# Nanobody mutations against a CheY-like chemotaxis protein

The target is a CheY-like chemotaxis protein from Alphaproteobacteria.

Target sequence: MIVEDQAILAMELEMVLGDAGYRVVGCAMDQASAFAIAEREAPELALVDVNLLDGLTGPDLAARLVQDSGIAVIFLTANPEQIPDGYAGALGAVSKPFDEQTIQDAVAFAARFRSTGRVGEVPRRLRPAPWLATLGRADI

Starting nanobody (numbered sequentially, not by an antibody scheme): QVQLVESGGGLVQAEGSLRLSCLVSGDSFVANPVGWYRQAPGKQREFVARINVAGDITYADSVRGRFTISKDNSKKTLYLQMGSLQPEDTAVYYCRLANGRDYWGQGTQVTVSS

This is the structural model for those sequences.
């Protein structure tokens, strides 16, 4: 799922992910549409813009997608300082502007984490959530 | 396939305590939010507590201060320590894992007598 209020950027993301072999089950421009897609399509991953049409609502949306639906989240942002310290339960963030490889690497990282429960190698242009660094060590 | 098995339910007197456990199969436990819900007879299933993948904990207002949720990733086990139990806490307690889809255990009965 893509949550982005800039239609041209949402179309670019859909093309990049489609070319990489991922199925984009929906694009949302606001919270209500994102929740409708989450309920209907049960996506495994969401790319969520930190700033949407109604302001800095991306982190709150991400928290609800993670907590309520267990959807993995990666933030898209020009302003990573606007992300809460806990990343709202998101896996990480990609800075705008980004290239196609950066998006593909971020999505592959999220897919590996969801399937294995292991962090593995963090892509160079992905800012990982701080809690990922402590995830496995708490069980030693 | 995700399977969840609850245990630790039973009959307890008011003001008593119980500890519920939920064993989750597979590697999905670490990567997904997990939580407890309950359903009293004739009522809708209601949220009790959850831990998201980042370790953030949320409680329903009705249990805050009395119940403690925790998990052990190495044992793939979710816990609910229930204290100061009241008759209104009587319900079937369900373990939930969410990964875009909902996975539920069969539930464990908790009965609090007055």
């Amino acid at each position: 799922m893509i949550v982005e209020d800039q239609a041209i950027l949402a179309m670019e993301l859909e093309m990049v992910l489609g070319d990489a072999g991922y199925r984009v089950v929906g694009c949302a421009m606001d919270q209500a549409s994102a929740f409708a897609i989450a309920e209907r399509e049960a996506p495994e991953l969401a790319l969520v813009d930190v700033n949407l049409l109604d302001g800095l609502t991306g982190p709150d949306l991400a928290a609800r997608l993670v907590q309520d639906s267990g959807i993995a989240v990666i933030f898209l942002t020009a302003n990573p300082e606007q992300i809460p310290d806990g990343y709202a339960g998101a896996l990480g963030a990609v800075s705008k502007p980004f290239d196609e490889q950066t998006i593909q690497d971020a999505v592959a990282f999220a897919a590996r984490f969801r399937s294995t429960g292991r962090v593995g190698e963090v892509p160079r242009r992905l800012r990982p959530a701080p809690w990922l660094a402590t995830l496995g060590r708490a069980d030693i | 396939q995700v399977q969840l098995v609850e245990s630790g339910g039973g009959l307890v007197q008011a003001e008593g305590s119980l500890r519920l456990s939920c064993l989750v199969s597979g590697d999905s436990f670490v990567a997904n939010p997990v939580g407890w819900y309950r359903q009293a007879p004739g009522k809708q299933r209601e949220f009790v507590a959850r831990i998201n993948v980042a370790g953030d904990i949320t409680y329903a207002d009705s249990v805050r201060g009395r119940f403690t949720i925790s998990k052990d990733n190495s044992k793939k086990t979710l816990y609910l320590q229930m204290g100061s139990l009241q008759p209104e806490d009587t319900a079937v307690y369900y373990c939930r894992l969410a990964n875009g889809r909902d996975y539920w255990g069969q539930g464990t009965q908790v009965t609090v007598s007055s």

All structures and binding outcomes here are computed, and none has been measured.

## 1. A31M

Under A31M, predicted binding to the target is worse. In the starting design, A31 of the binder's CDR1 rests against F113 and R114 on a target helix. The mutant has no reliable modelled pose, so we can't see where methionine would go. A reasonable inference is that alanine already fills the available space and a longer side chain crowds it. The starting design remains the incumbent.

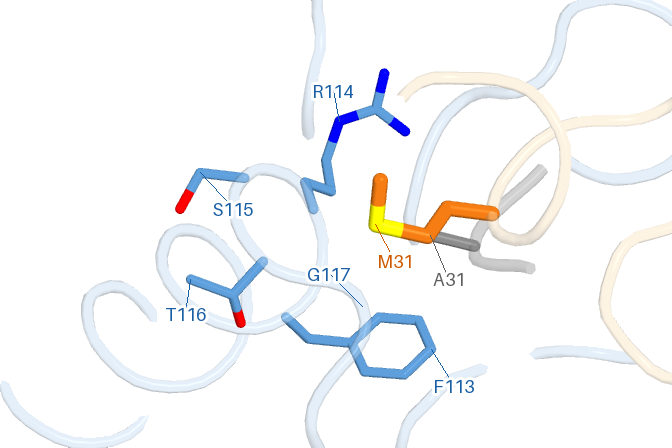
A31M beside target residues F113 to G117, with the old side chain gray, the new one orange and the target's residues blue. Each close-up shows one of several predicted models, with close polar atoms joined by dashes; some don't hold up in repeat predictions, and the text doesn't count them.

## 2. D27K

D27K has essentially no effect on predicted binding. In CDR1, D27 only grazes the target's S115, T116 and G117, and lysine finds no stable partner. Elsewhere, binder S28 gains a hydrogen bond to the backbone of target G117, and binder N99 gains one to target R114. Binder V53 loses contact with target F113.

A charge reversal that matters so little suggests this position lies at the fringe of the interface. The mutation is not kept.

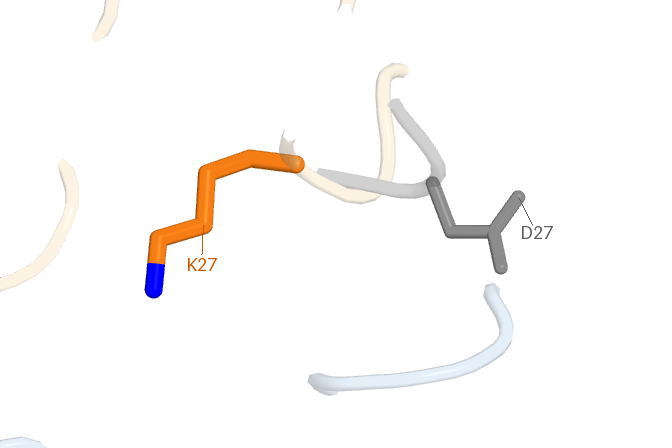
D27K, with the old binder laid onto the new pose and no target residue close enough to be drawn.

## 3. A98V and D102S

With A98V and D102S, the binder appears in the model to bind less tightly. Both positions are in CDR3. A98 lightly brushes the target's S69 and G70, while D102 has no consistent contact.

The mutant cannot be placed with confidence. Branched valine may be awkward so close to the target, or serine may alter the loop's shape, but the two effects can't be separated. Both mutations are dropped.

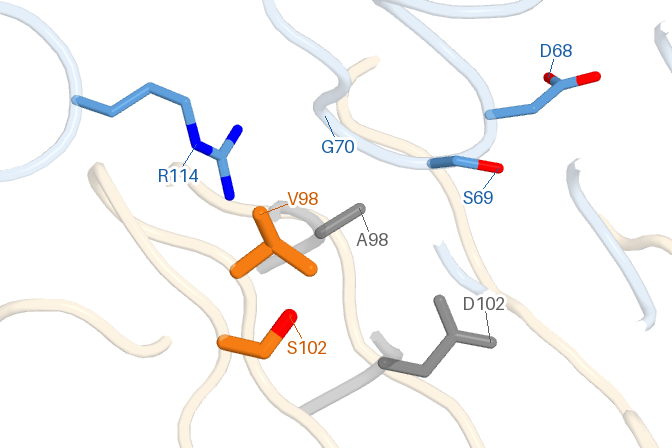
A98V and D102S, shown with target residues D68, S69, G70 and R114.

## 4. V53Y

In silico, the V53Y mutant's affinity declines relative to the incumbent. V53, in CDR2, sits against two target aromatics, F113 and W131. Tyrosine could in principle stack with them, but it is much larger than valine and brings a hydroxyl that needs a partner.

No dependable pose emerges, so crowding is only an inference. This hydrophobic patch seems to suit a compact side chain, and V53 stays.

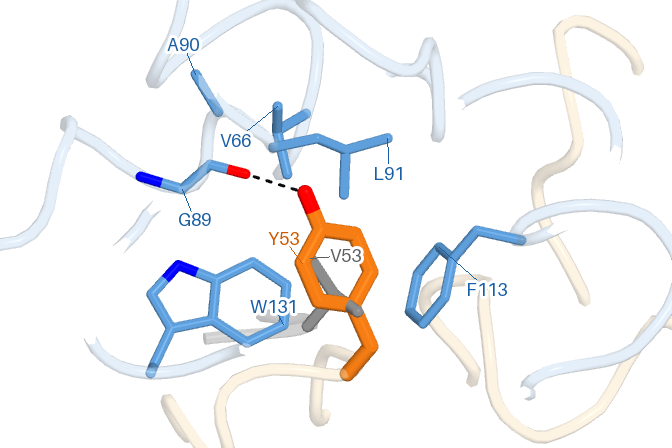
V53Y among target residues V66, G89, A90, L91, F113 and W131.

## 5. A54P and G100N

Now the A54P/G100N mutant versus the incumbent: the mutant is predicted to bind tighter. In CDR2, proline keeps alanine's contact with target W131 and restricts the loop's backbone.

The more visible change is in CDR3. G100 makes only backbone-to-backbone hydrogen bonds, with target S69 and G70. N100 keeps these, lies against target P43 and E44, and adds hydrogen bonds to target R114 and the backbone of target A42. An amide can both donate and accept, which suits a spot between a backbone and an arginine.

Binder P33 and V53 also pick up contacts with target Q67, and V53 reaches target V66. Three binder-to-target contacts go: R50 with Q67, V53 with F113, and the backbone hydrogen bond from N99 to R114. The gain belongs to the pair, and this double mutant becomes the incumbent.

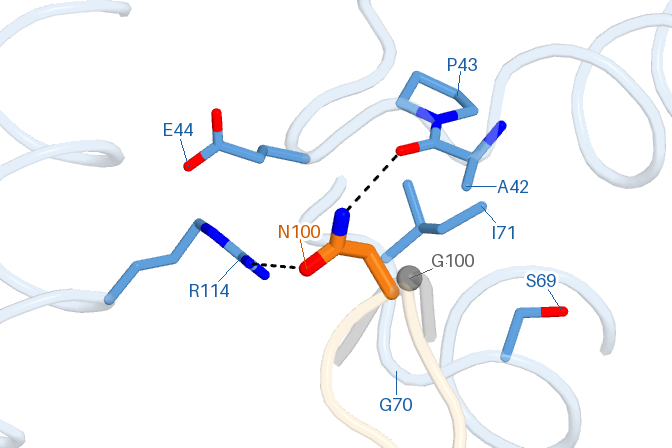
G100N with target residues A42, P43, E44, S69, G70, I71 and R114.

## 6. P54E and N100G

The P54E/N100G mutant is predicted to bind far less tightly than the incumbent, and it has no trustworthy pose. Going back to glycine removes the side chain that reached the target's A42 to E44 loop and R114. Glutamate, meanwhile, puts a charge where proline met target W131.

The starting design held a pose with G100, so I suspect the glutamate contributes, though neither mutation is tested alone. The incumbent stands.

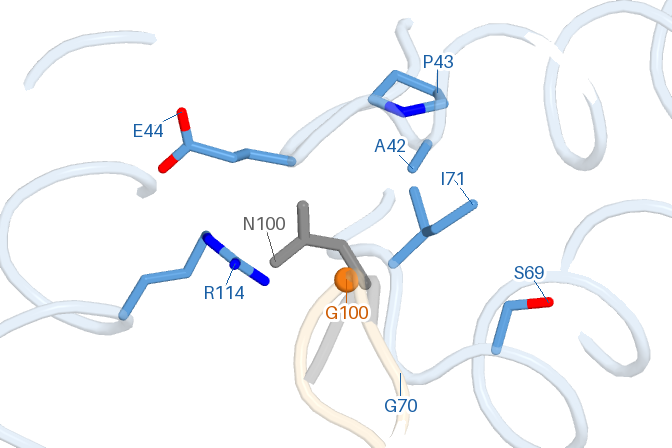
N100G laid onto the earlier design's pose, near target A42 to E44, S69 to I71 and R114.

## 7. I51T and N100A

Under I51T and N100A, predicted binding is far worse. I51, in CDR2, has only a glancing contact with target I140. This position usually points into a nanobody's core, so a polar threonine could unsettle the loop's support. Alanine at 100 cannot make asparagine's side-chain hydrogen bonds.

The model gives no clear placement for the mutant. Both mutants that remove N100 do badly, which fits an important role for it, but each carries a second mutation. I51 and N100 are retained.

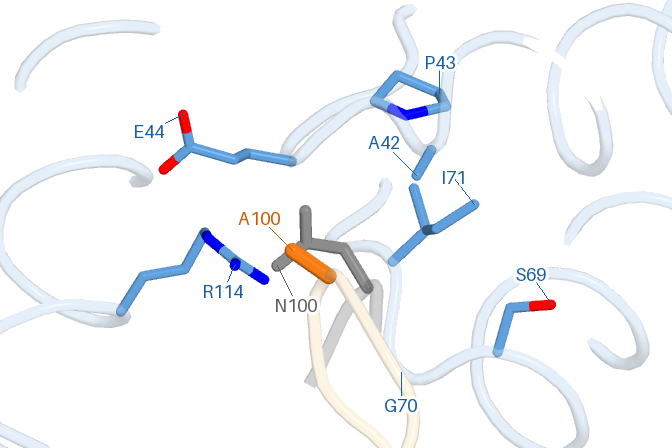
N100A laid onto the earlier design's pose, with target A42 to E44, S69 to I71 and R114.

## 8. N32F

N32F improves predicted binding. In CDR1, N32 just skims target G70, whereas F32 lies against target R114. An aromatic ring is a good partner for arginine, offering a broad surface for packing and possibly a cation–π interaction.

Binder A31 also gains contact with target R114, and binder R50 now touches and hydrogen bonds to target Q67. In exchange, binder V53 and N100 lose backbone hydrogen bonds to target Q67 and G70 respectively, and binder K71 leaves target I140. As a single mutation, F32 earns the credit and is carried forward.

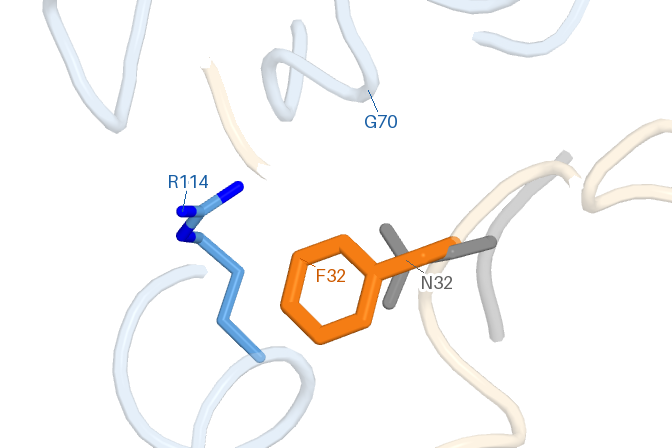
N32F next to target G70 and R114.

## 9. D102P

With D102P, the binder appears to bind more tightly in the prediction. By this stage, D102 of CDR3 sits just within reach of target D68. Proline makes no lasting target contact, and binder N100 loses its contact with target P43, so the contacts don't explain the gain.

Removing a negative charge near target D68 might help, as might stiffening CDR3. Serine also removed that charge in mutant 3 without an improvement, although A98V confounds the comparison. P102 joins the incumbent.

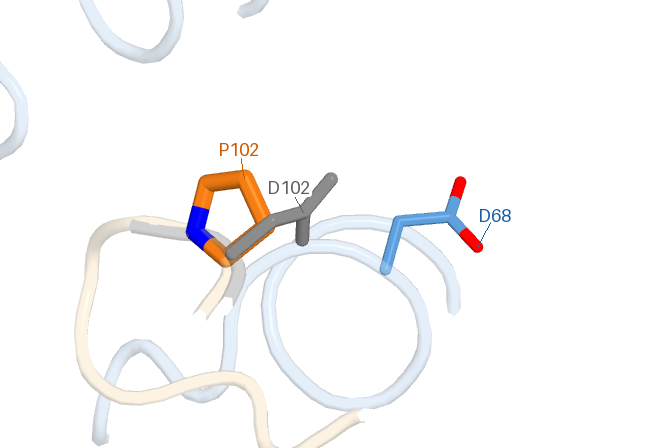
D102P with target D68.

## 10. V30N and A98H

In silico, the V30N/A98H mutant's affinity falls far below the incumbent's. V30 in CDR1 nestles against target G117 and L135, and A98 in CDR3 against target S69. Asparagine makes the first site polar, and histidine makes the second much bulkier.

With no credible pose, either could be responsible. Both attempts to enlarge A98 fare worse, which hints at limited room, but neither isolates it. The pair is discarded.

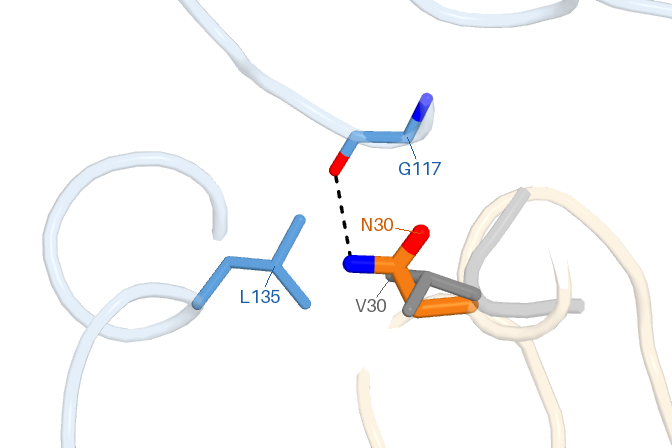
V30N alongside target G117 and L135.

## 11. N99K

Next, N99K versus the incumbent: the mutant is expected to bind tighter. N99, in CDR3, hydrogen bonds to target R114, while K99 only brushes target S69 and R114. Next door, though, binder N100 regains its contact with target P43 and its hydrogen bond to R114, which had lapsed along the way.

Charge attraction can't explain a lysine doing well near an arginine. One reading is that the two asparagines compete for R114, and replacing N99 lets N100 settle into a better position. K99 is kept.

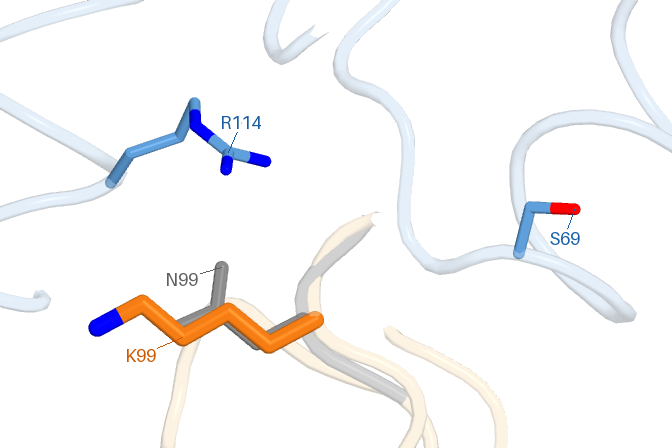
N99K near target S69 and R114.

## 12. F32I

The F32I mutant is predicted to bind less tightly than the incumbent. Isoleucine holds no steady target contact, so the ring's packing against target R114 is gone. Binder A31 also loses R114, and binder R50 loses both of its interactions with target Q67.

New contacts, from binder A31 to target W131 and from binder V53 to target Q67 and G89, evidently don't compensate. Phenylalanine beats both asparagine and isoleucine here, suggesting that its flat ring and reach matter beyond simple hydrophobicity. F32 stays.

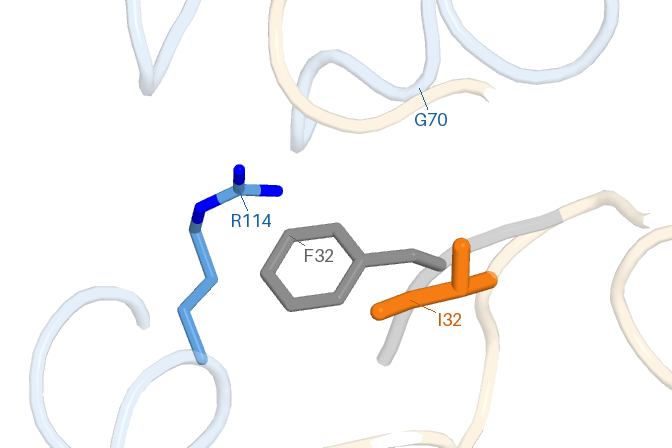
F32I with target G70 and R114.

## 13. P54V

Under P54V, modelled binding is worse. In the incumbent, P54 touches both G89 and W131 of the target, and valine keeps only W131. Its CDR2 neighbours suffer too: N52 loses target Q67, and V53 loses target F113.

Since valine is nonpolar and similar in size, the likely difference is proline's ring, which may hold the loop in a shape that serves all three residues. P54 is retained.

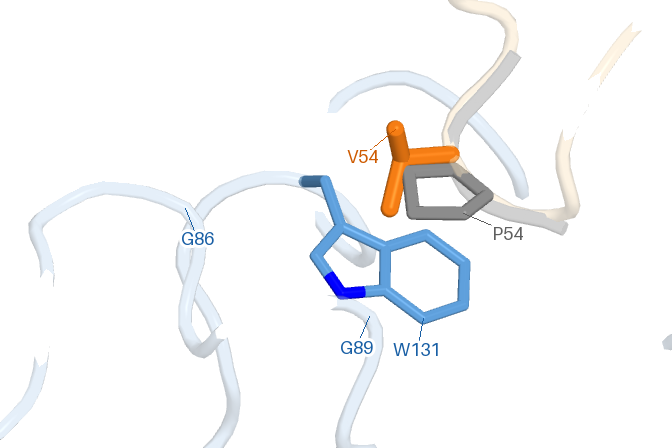
P54V with target G86, G89 and W131.

## 14. R50T and N52Y

R50T and N52Y together weaken predicted binding. Both CDR2 residues contact target Q67, and R50 also hydrogen bonds to it. Y52 still touches Q67, but T50 has no stable target contact, presumably because it is too short. Binder V53 and P54 also lose target F113 and G89 respectively.

The missing arginine is a plausible cause, but the bulky tyrosine could also be shifting the loop. Neither mutation is kept.

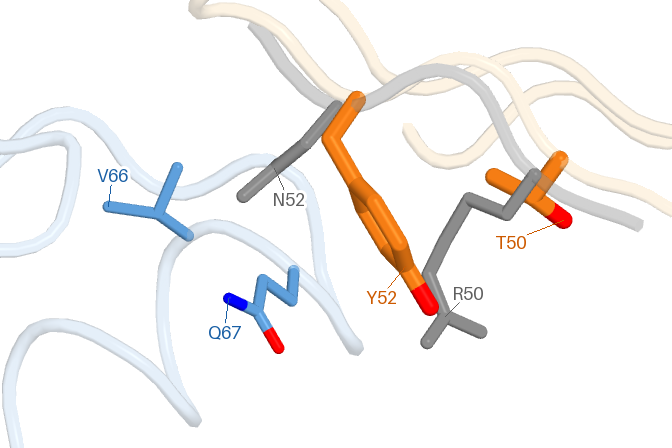
N52Y and R50T beside target V66 and Q67.

## 15. R101W

With R101W, the binder appears by computation to bind less tightly. R101, in CDR3, makes only faint contact with target A42 and S69. Tryptophan packs against A42, so the contacts alone don't account for the decline.

The nearby target stretch includes E39 and E41, and arginine may offer a longer-range attraction that tryptophan lacks. R101 stays.

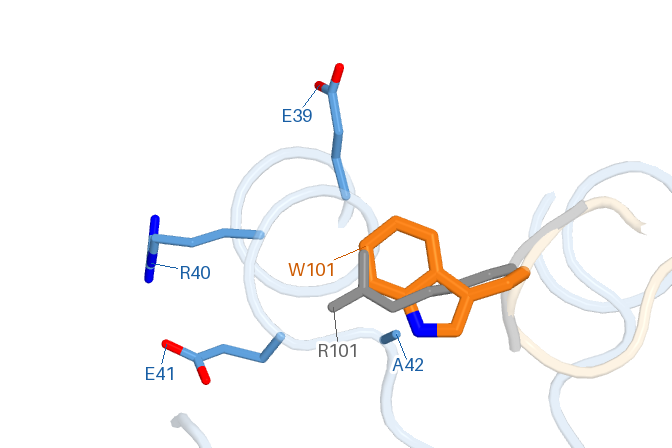
R101W near target E39, R40, E41 and A42.

## The resulting design

The best design overall is mutant 11, which carries N32F, A54P, N99K, G100N and D102P. It is predicted to bind far better than the starting nanobody, with a confidently modelled interface.

Final sequence: QVQLVESGGGLVQAEGSLRLSCLVSGDSFVAFPVGWYRQAPGKQREFVARINVPGDITYADSVRGRFTISKDNSKKTLYLQMGSLQPEDTAVYYCRLAKNRPYWGQGTQVTVSS

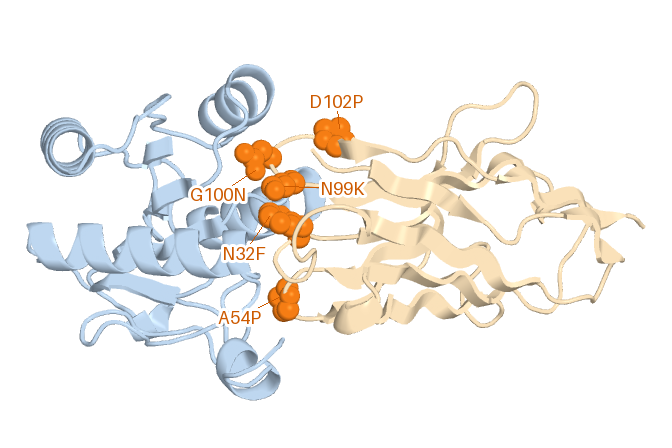
The whole final complex, with the target pale blue, the binder pale orange and the side chains that differ from the start as orange spheres.

## What this target wants from a binder

The predictions favor surrounding target R114 with a small residue at binder position 31, an aromatic ring at 32 and asparagine at 100. That asparagine also links the target's A42 to E44 loop with S69. Lysine at 99 and proline at 102 are favored too, probably for indirect reasons.

In CDR2, the predictions favor compact nonpolar side chains: V53 against target V66, F113 and W131, and P54 against target G89 and W131. Target Q67 is held by binder P33, N52 and the long, hydrogen-bonding R50. Binder R96 bonds to the backbone of target D68, though it is never varied.

On the binder, avoid bulk at 31 and 53, isoleucine at 32, valine at 54 and tryptophan at 101. Paired mutations argue more tentatively against enlarging A98, shortening R50 or N100, and putting polar or charged groups at 30, 51 or 54.